Engineer: The target is a bacterial lipid/polyisoprenoid-binding YceI-like domain-containing protein: MRIKIFFLCSLFLLTAACEKDENLSKQPHDVTRPRQSDRKPNGGLLRFTLGDKPLHDSFFEAQFTPRGEVFELDNLQLYNYNLDSDKYPQVLINVNHKESDVSRWVNQSLPIEILAFTAAPNTPALKSSNGTIKITKVTNRNIEGTFSGELFNPKASKTFAIRGEFRAVLRINI

The starting nanobody, numbered sequentially along its chain, is: QVQLQESGGGLVQAGGSLRLSCAASGNFKNSFNVGWYRQAPGKEREFVAAINIGGRTAYADSVKGRFTISRDNAKNTVYLQMNSLKPEDTAVYYCASEFQFYWGQGTQVTVSS

Predicted starting complex, target first:
């Protein structure tokens, strides 16, 4: 049942710019430079820092689920990975709030129920329950905002600041 | 906050079927993503199947066509129907919620030849 805990600094390689590679023939291949090819872009954008390390992703999705008759709160879940979880690093933001019109979430600092970062396969997530999110814009197709928190690594008994900004492709579950 | 309880494991002959259940309870607000994972002795835990609140599913290649994941949101329960079982499917099966944030205790599945 126990999973090996392994943290790789190499995941810090997600800093590549979205530029044409006009220097391909003359530059050495930089294996520390992050690559966009591991996830299919979805029109979303996630940019964040973990401690002093910048990271980004061009896949970021949000699911909004109104509470309906079964749940107590409306839910917004944001993530940069598919359910089969084969790409890293992974970010999960799970927010509960009592407001079924997600456009009315704008301009409020809301507590995050789950803020989690997973660096690599078979590594434990760094987690926080004291994060905050601020939704800044909602359209028919996108939700934008910022978030921040402190992720705890129990192995190192240390916290890491995380803060980010996003545009997530919005899906509303009915 | 969320408690997950697996059930439905057991001993079955190769070619047989089992249905696993993952029931969620506790201080539960929404459970949108539930996955099944398995771990055989001496191996790393591996992904089996997942389903979100809207019913979108994903499967590991090794189980596609044999296993079906489904959910009943009114009961906060997710099911894994396992058909055409092979000895290689022998493992402890775990459910996890919220992209592996919450885990159940596990249920043993043993497939004899």
């Amino acid at each position: 049942m126990r999973i090996k805990i392994f943290f790789l600094c190499s995941l810090f390689l997600l800093t590549a710019a979205c530029e044409k590679d006009e220097n391909l023939s003359k530059q050495p291949h930089d294996v520390t430079r992050p690559r966009q090819s591991d996830r299919k872009p979805n029109g979303g954008l996630l940019r964040f820092t973990l401690g002093d390390k910048p990271l980004h992703d061009s896949f970021f999705e949000a699911q909004f689920t109104p509470r309906g008759e079964v749940f107590e709160l409306d839910n917004l879940q944001l993530y940069n990975y598919n359910l089969d979880s084969d790409k890293y690093p992974q970010v999960l933001i799970n927010v509960n709030h009592k407001e079924s019109d997600v456009s009315r979430w704008v301009n409020q600092s809301l507590p995050i129920e789950i803020l989690a970062f997973t660096a690599a396969p078979n590594t434990p997530a760094l987690k926080s329950s004291n994060g905050t999110i601020k939704i800044t814009k909602v359209t028919n197709r996108n939700i934008e905002g910022t978030f921040s928190g402190e992720l705890f690594n129990p192995k190192a008994s240390k916290t890491f600041a995380i803060r980010g900004e996003f545009r997530a492709v919005l899906r509303i579950n009915i | 906050q969320v408690q997950l309880q697996e059930s439905g494991g057991g001993l079955v002959q190769a070619g047989g079927s089992l249905r696993l259940s993952c029931a969620a309870s506790g201080n539960f607000k929404n459970s949108f993503n539930v996955g099944w994972y398995r771990q055989a002795p001496g191996k790393e835990r591996e992904f089996v199947a997942a389903i979100n609140i809207g019913g979108r599913t994903a499967y590991a290649d090794s189980v596609k066509g044999r296993f079906t994941i489904s959910r009943d949101n009114a009961k906060n329960t997710v099911y894994l129907q396992m058909n055409s079982l092979k000895p290689e499917d022998t493992a402890v099966y775990y459910c996890a919620s919220e992209f592996q944030f919450y885990w159940g205790q596990g249920t043993q599945v043993t497939v004899s030849s």

Analyst: Every structure and binding effect here is a computed estimate, presumably reasonable but not measured.

Engineer: What does Q to T at position 100, in the binder's CDR3, do?

Analyst: Predicted binding is reduced. Neither version settles into a reliable position on the target, so contacts can't explain why. The starting design remains the current lead.

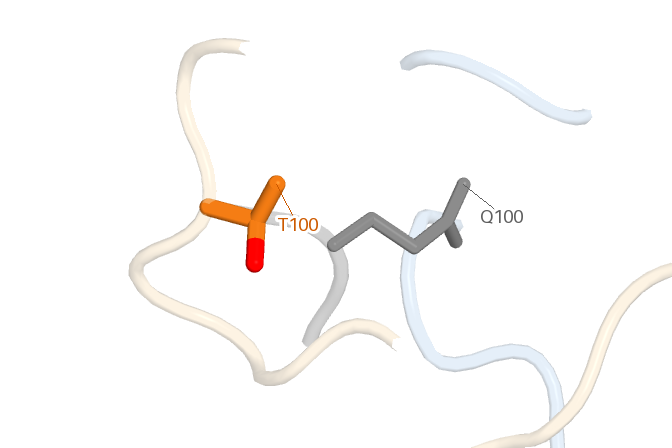
Q to T at position 100, with the old side chain gray and the new one orange; target residues, blue in close-ups, are too distant to appear. Dashes in these pictures mark polar contacts in a single prediction; the text counts only contacts that most of the models share.

Engineer: And Q to W at position 100?

Analyst: That design is less likely to bind, by the model. A large aromatic side chain leaves the docking just as unresolved as a small polar one does, and Q100 stays.

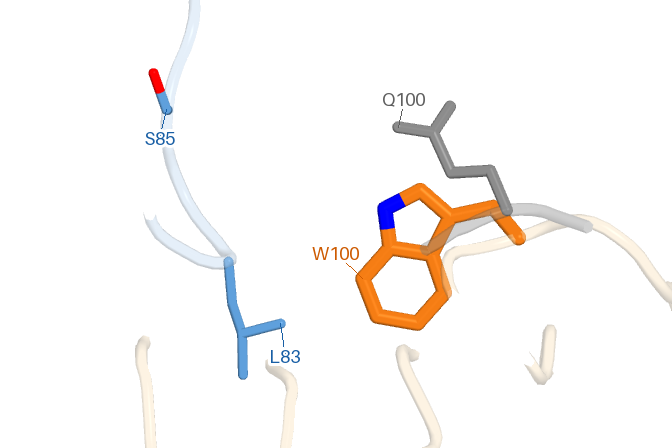
Q to W at position 100, with target L83 and S85.

Engineer: Next door, what about F to P at position 99?

Analyst: It is predicted to destabilize the complex. Proline removes an aromatic ring and restricts the CDR3 backbone, but without a dependable pose I can't say whether either matters. The lead keeps F99.

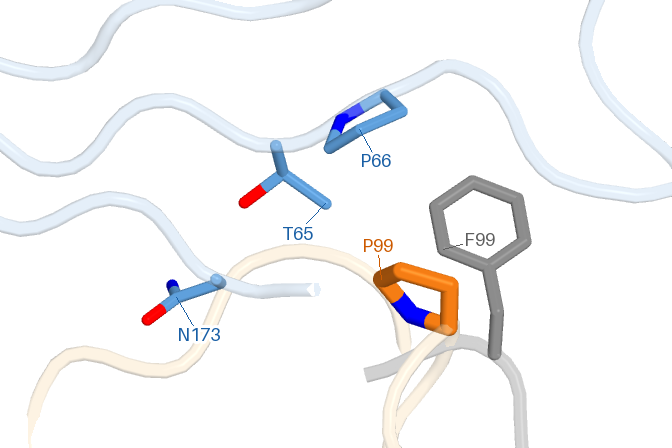
F to P at position 99, with target T65, P66 and N173.

Engineer: How about F to A at position 32 in CDR1, together with I to K at position 53 in CDR2?

Analyst: Predicted binding is reduced. The pair gives up hydrophobic bulk and adds a positive charge, but the binder's placement is still uncertain and the effects can't be separated. Neither change is kept.

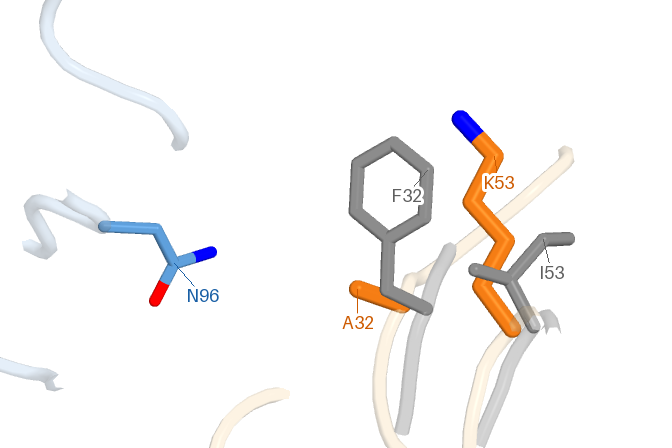
I to K at position 53 and F to A at position 32, with target N96.

Engineer: What happens with N to S at position 30, in CDR1?

Analyst: By the model, this design is more likely to bind. It now has a well-defined pose, in which S30 rests against target N75 and hydrogen bonds to N75 and N96. The small hydroxyl plausibly fits among those amides better than the longer asparagine does. This becomes the current lead.

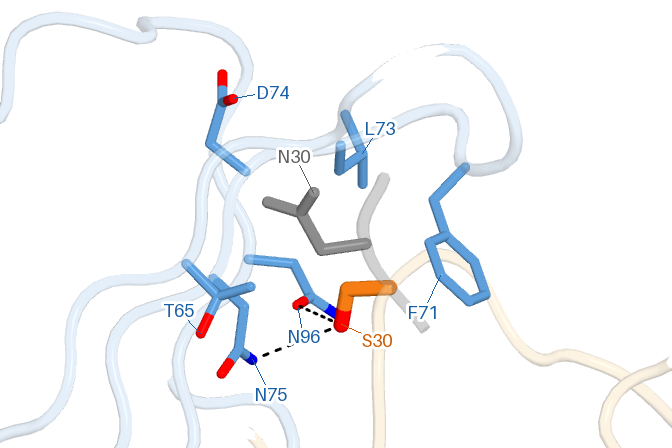
N to S at position 30, with target residues including F71, L73, N75 and N96.

Engineer: And S to I at position 30?

Analyst: Predicted binding is sharply reduced, and the pose becomes unreliable. Isoleucine's side chain can't make serine's hydrogen bonds to target N75 and N96. Together with asparagine's showing, that suggests this spot needs something both small and polar. S30 stays.

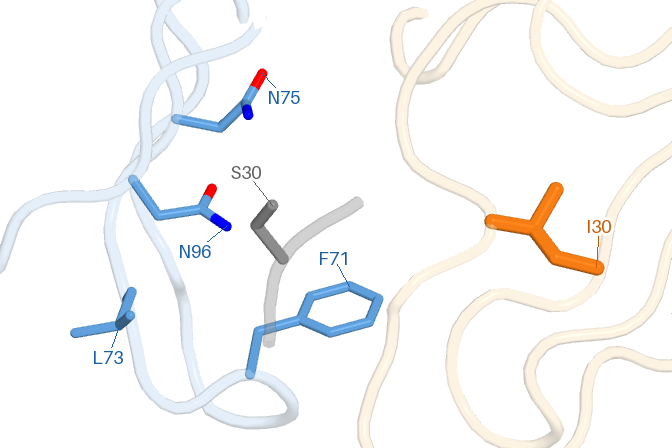
S to I at position 30, with target F71, L73, N75 and N96.

Engineer: In CDR2, what does R to F at position 56 do?

Analyst: It is predicted to destabilize the complex. Binder R56 lies near target R171, so removing a like charge might seem helpful, yet with phenylalanine the model can't place the binder with confidence. The contacts don't explain this result, and R56 is retained.

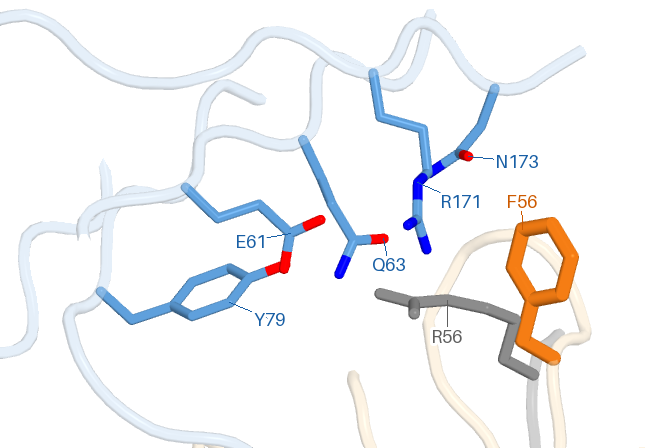
R to F at position 56, with target E61, Q63, Y79, R171 and N173.

Engineer: What about K to Y at position 29 in CDR1, plus F to S at position 99?

Analyst: The model makes this design far less likely to bind, with no settled pose. In the lead, K29 pairs its backbone with those of target E72 and L73 and leans on L73. F99 nestles among target Q77, Y79, Y81, L83 and L92, with a backbone hydrogen bond to Y81. Serine probably can't fill that largely hydrophobic patch, though the tyrosine may share the blame. Both changes are dropped.

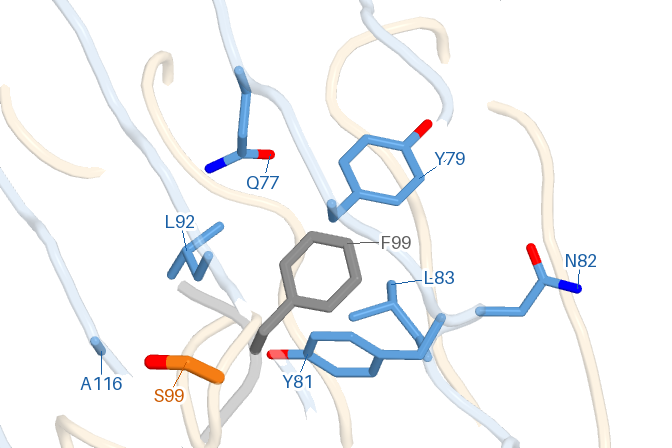
F to S at position 99, with target residues including Q77, Y79, Y81, L83 and L92.

Engineer: How does I to R at position 53 fare?

Analyst: It is predicted to destabilize the complex greatly. I53 sits against target T65 and Q77, whereas arginine leaves the docking uncertain. A long, charged side chain may be hard to accommodate among these neutral polar residues. The lead stands.

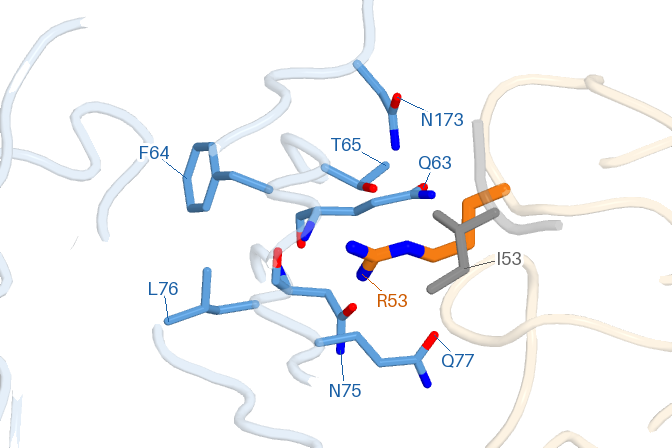
I to R at position 53, with target residues including T65, N75 and Q77.

Engineer: And N to L at position 33, in CDR1?

Analyst: Predicted binding is reduced. N33 hydrogen bonds to target Q77 and touches L83, while the leucine version has no trustworthy pose. Leucine is similar in size but lacks the amide, so the missing hydrogen bond is a likely cause. N33 stays.

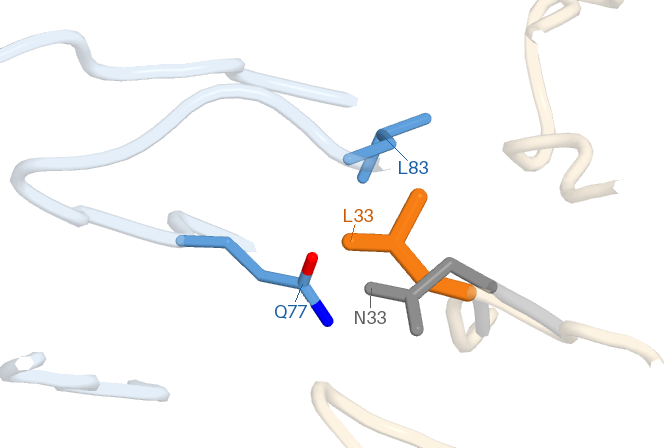
N to L at position 33, with target Q77 and L83.

Engineer: What about I to N at position 53?

Analyst: This design is much more likely to bind, by the model. Isoleucine only presses against target T65 and Q77; asparagine keeps the T65 contact and gains a hydrogen bond to N75. A compact, neutral amide seems to match this polar surface better than a hydrocarbon or a long cation. It becomes the current lead, carrying S30 and N53.

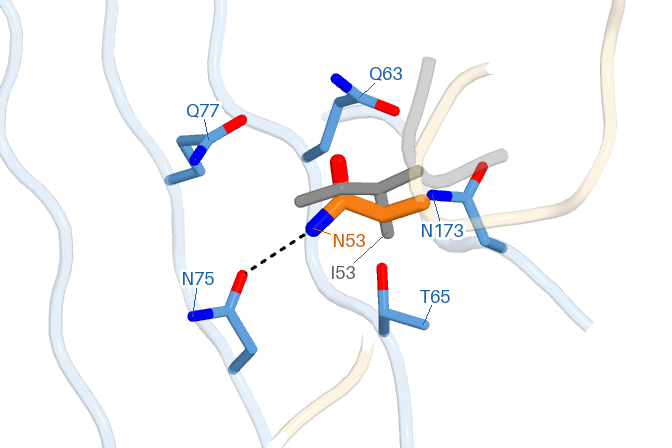
I to N at position 53, with target Q63, T65, N75, Q77 and N173.

Engineer: What does S to D at position 31, in CDR1, do?

Analyst: Predicted binding is greatly reduced. S31 tucks against target T65 and F71, and with aspartate the pose is no longer dependable. Burying a negative charge beside an aromatic ring is probably costly. The lead keeps S31.

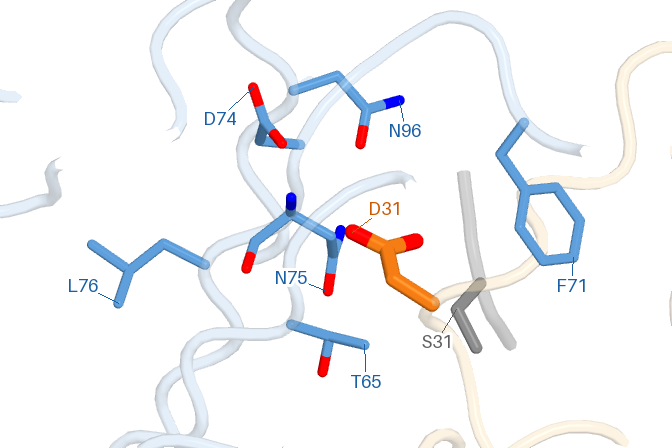
S to D at position 31, with target residues including T65, F71 and D74.

Engineer: How about F to L at position 28 in CDR1, with F to V at position 101 in CDR3?

Analyst: Together they are predicted to stabilize the complex. F28 only grazes target F71, and L28 makes no consistent contact. F101 lies against target I114, A116 and K127, while V101 keeps just K127. Losing contacts doesn't explain the gain, and neither change can be credited alone. Both go into the current lead.

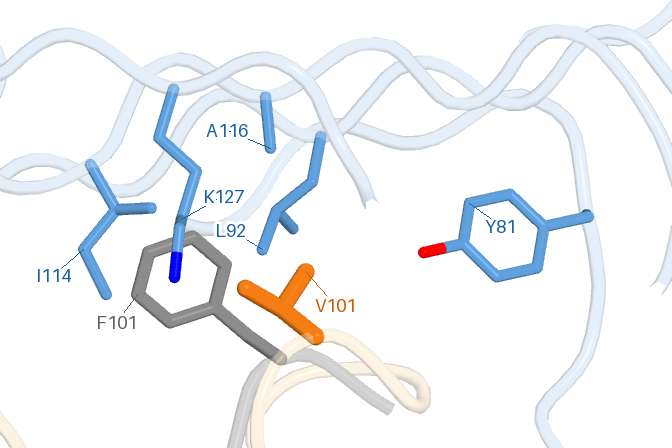
F to V at position 101, with target Y81, L92, I114, A116 and K127.

Engineer: What happens with N to L at position 53 and Q to R at position 100?

Analyst: That design is far less likely to bind, according to the model. In the lead, N53 now hydrogen bonds to target Q77 as well as N75; leucine touches T65 and Q77 but forms neither bond. Q100 only brushes target Y81, L83 and S85, whereas arginine rests on Y81 and hydrogen bonds to Q90 and the backbone of L83 and S85. Elsewhere, binder F32 loses its packing with target F71, and binder N52 with target Q63. The losses apparently outweigh arginine's gains, though the changes aren't isolated. Neither is kept.

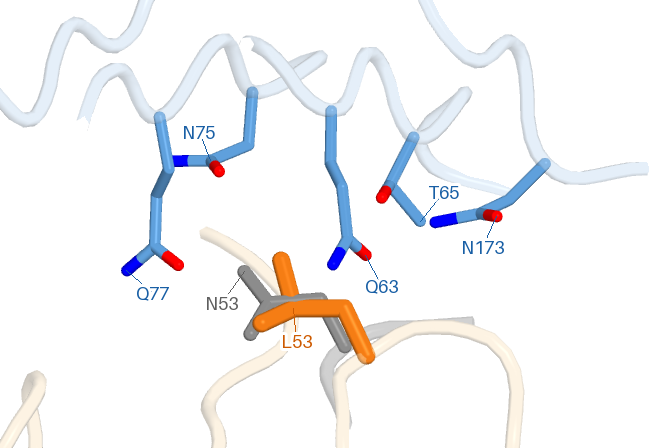
N to L at position 53, with target Q63, T65, N75, Q77 and N173.

Engineer: And K to R at position 29, with G to A at position 54 in CDR2?

Analyst: The pair is predicted to destabilize the complex severely. R29 retains lysine's packing and backbone bond with target L73, but loses the backbone bond to E72. G54 skims target Q63, T65 and N173, while alanine presses on N173. Binder N52 also loses its hydrogen bond and packing with target Q63, and binder F32 comes off target F71. The added methyl may nudge CDR2 aside, but either change could be responsible. The lead stands.

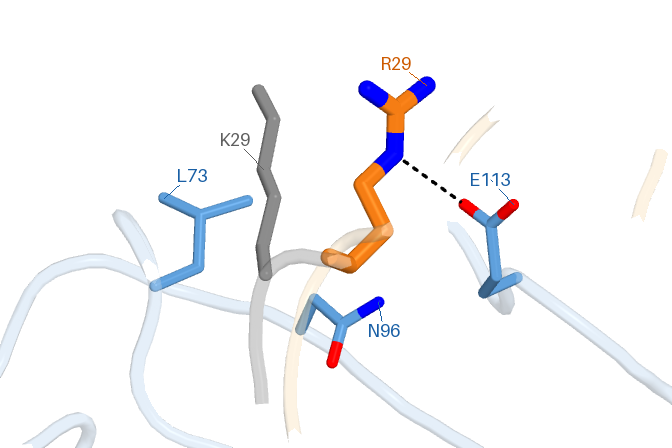
K to R at position 29, with target L73, N96 and E113.

Engineer: Which design is best overall?

Analyst: The one carrying L28, S30, N53 and V101, whose predicted binding is greatly improved over the start, with a confidently modelled interface: QVQLQESGGGLVQAGGSLRLSCAASGNLKSSFNVGWYRQAPGKEREFVAAINNGGRTAYADSVKGRFTISRDNAKNTVYLQMNSLKPEDTAVYYCASEFQVYWGQGTQVTVSS

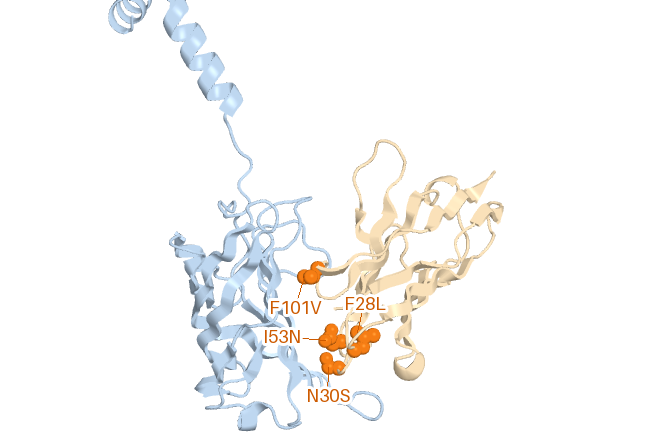
The whole final complex, with the target pale blue, the binder pale orange and side chains that differ from the start as orange spheres.

Engineer: So what does this target want from a binder?

Analyst: The predictions favor compact, neutral hydrogen bonders facing the target's amides. The clearest cases are binder S30 against target N75 and N96, and binder N53 against N75 and Q77. Binder N33 and N52 extend that network to target Q77 and Q63.

Around this, the modelled interface places aromatic F99 in the target's Y79, Y81, L83 and L92 patch, small S31 and aromatic F32 on target F71, and the K29 backbone along target E72 and L73. Binder E98 and Y102 cover target I114, while framework Y37 and F47 meet target L83 and D84, though no change probes these.

The predictions argue against hydrophobic replacements at binder positions 30, 33 and 56, aspartate at 31 and arginine at 53. They favor keeping F99 and Q100 and, on evidence from paired changes only, K29 and G54.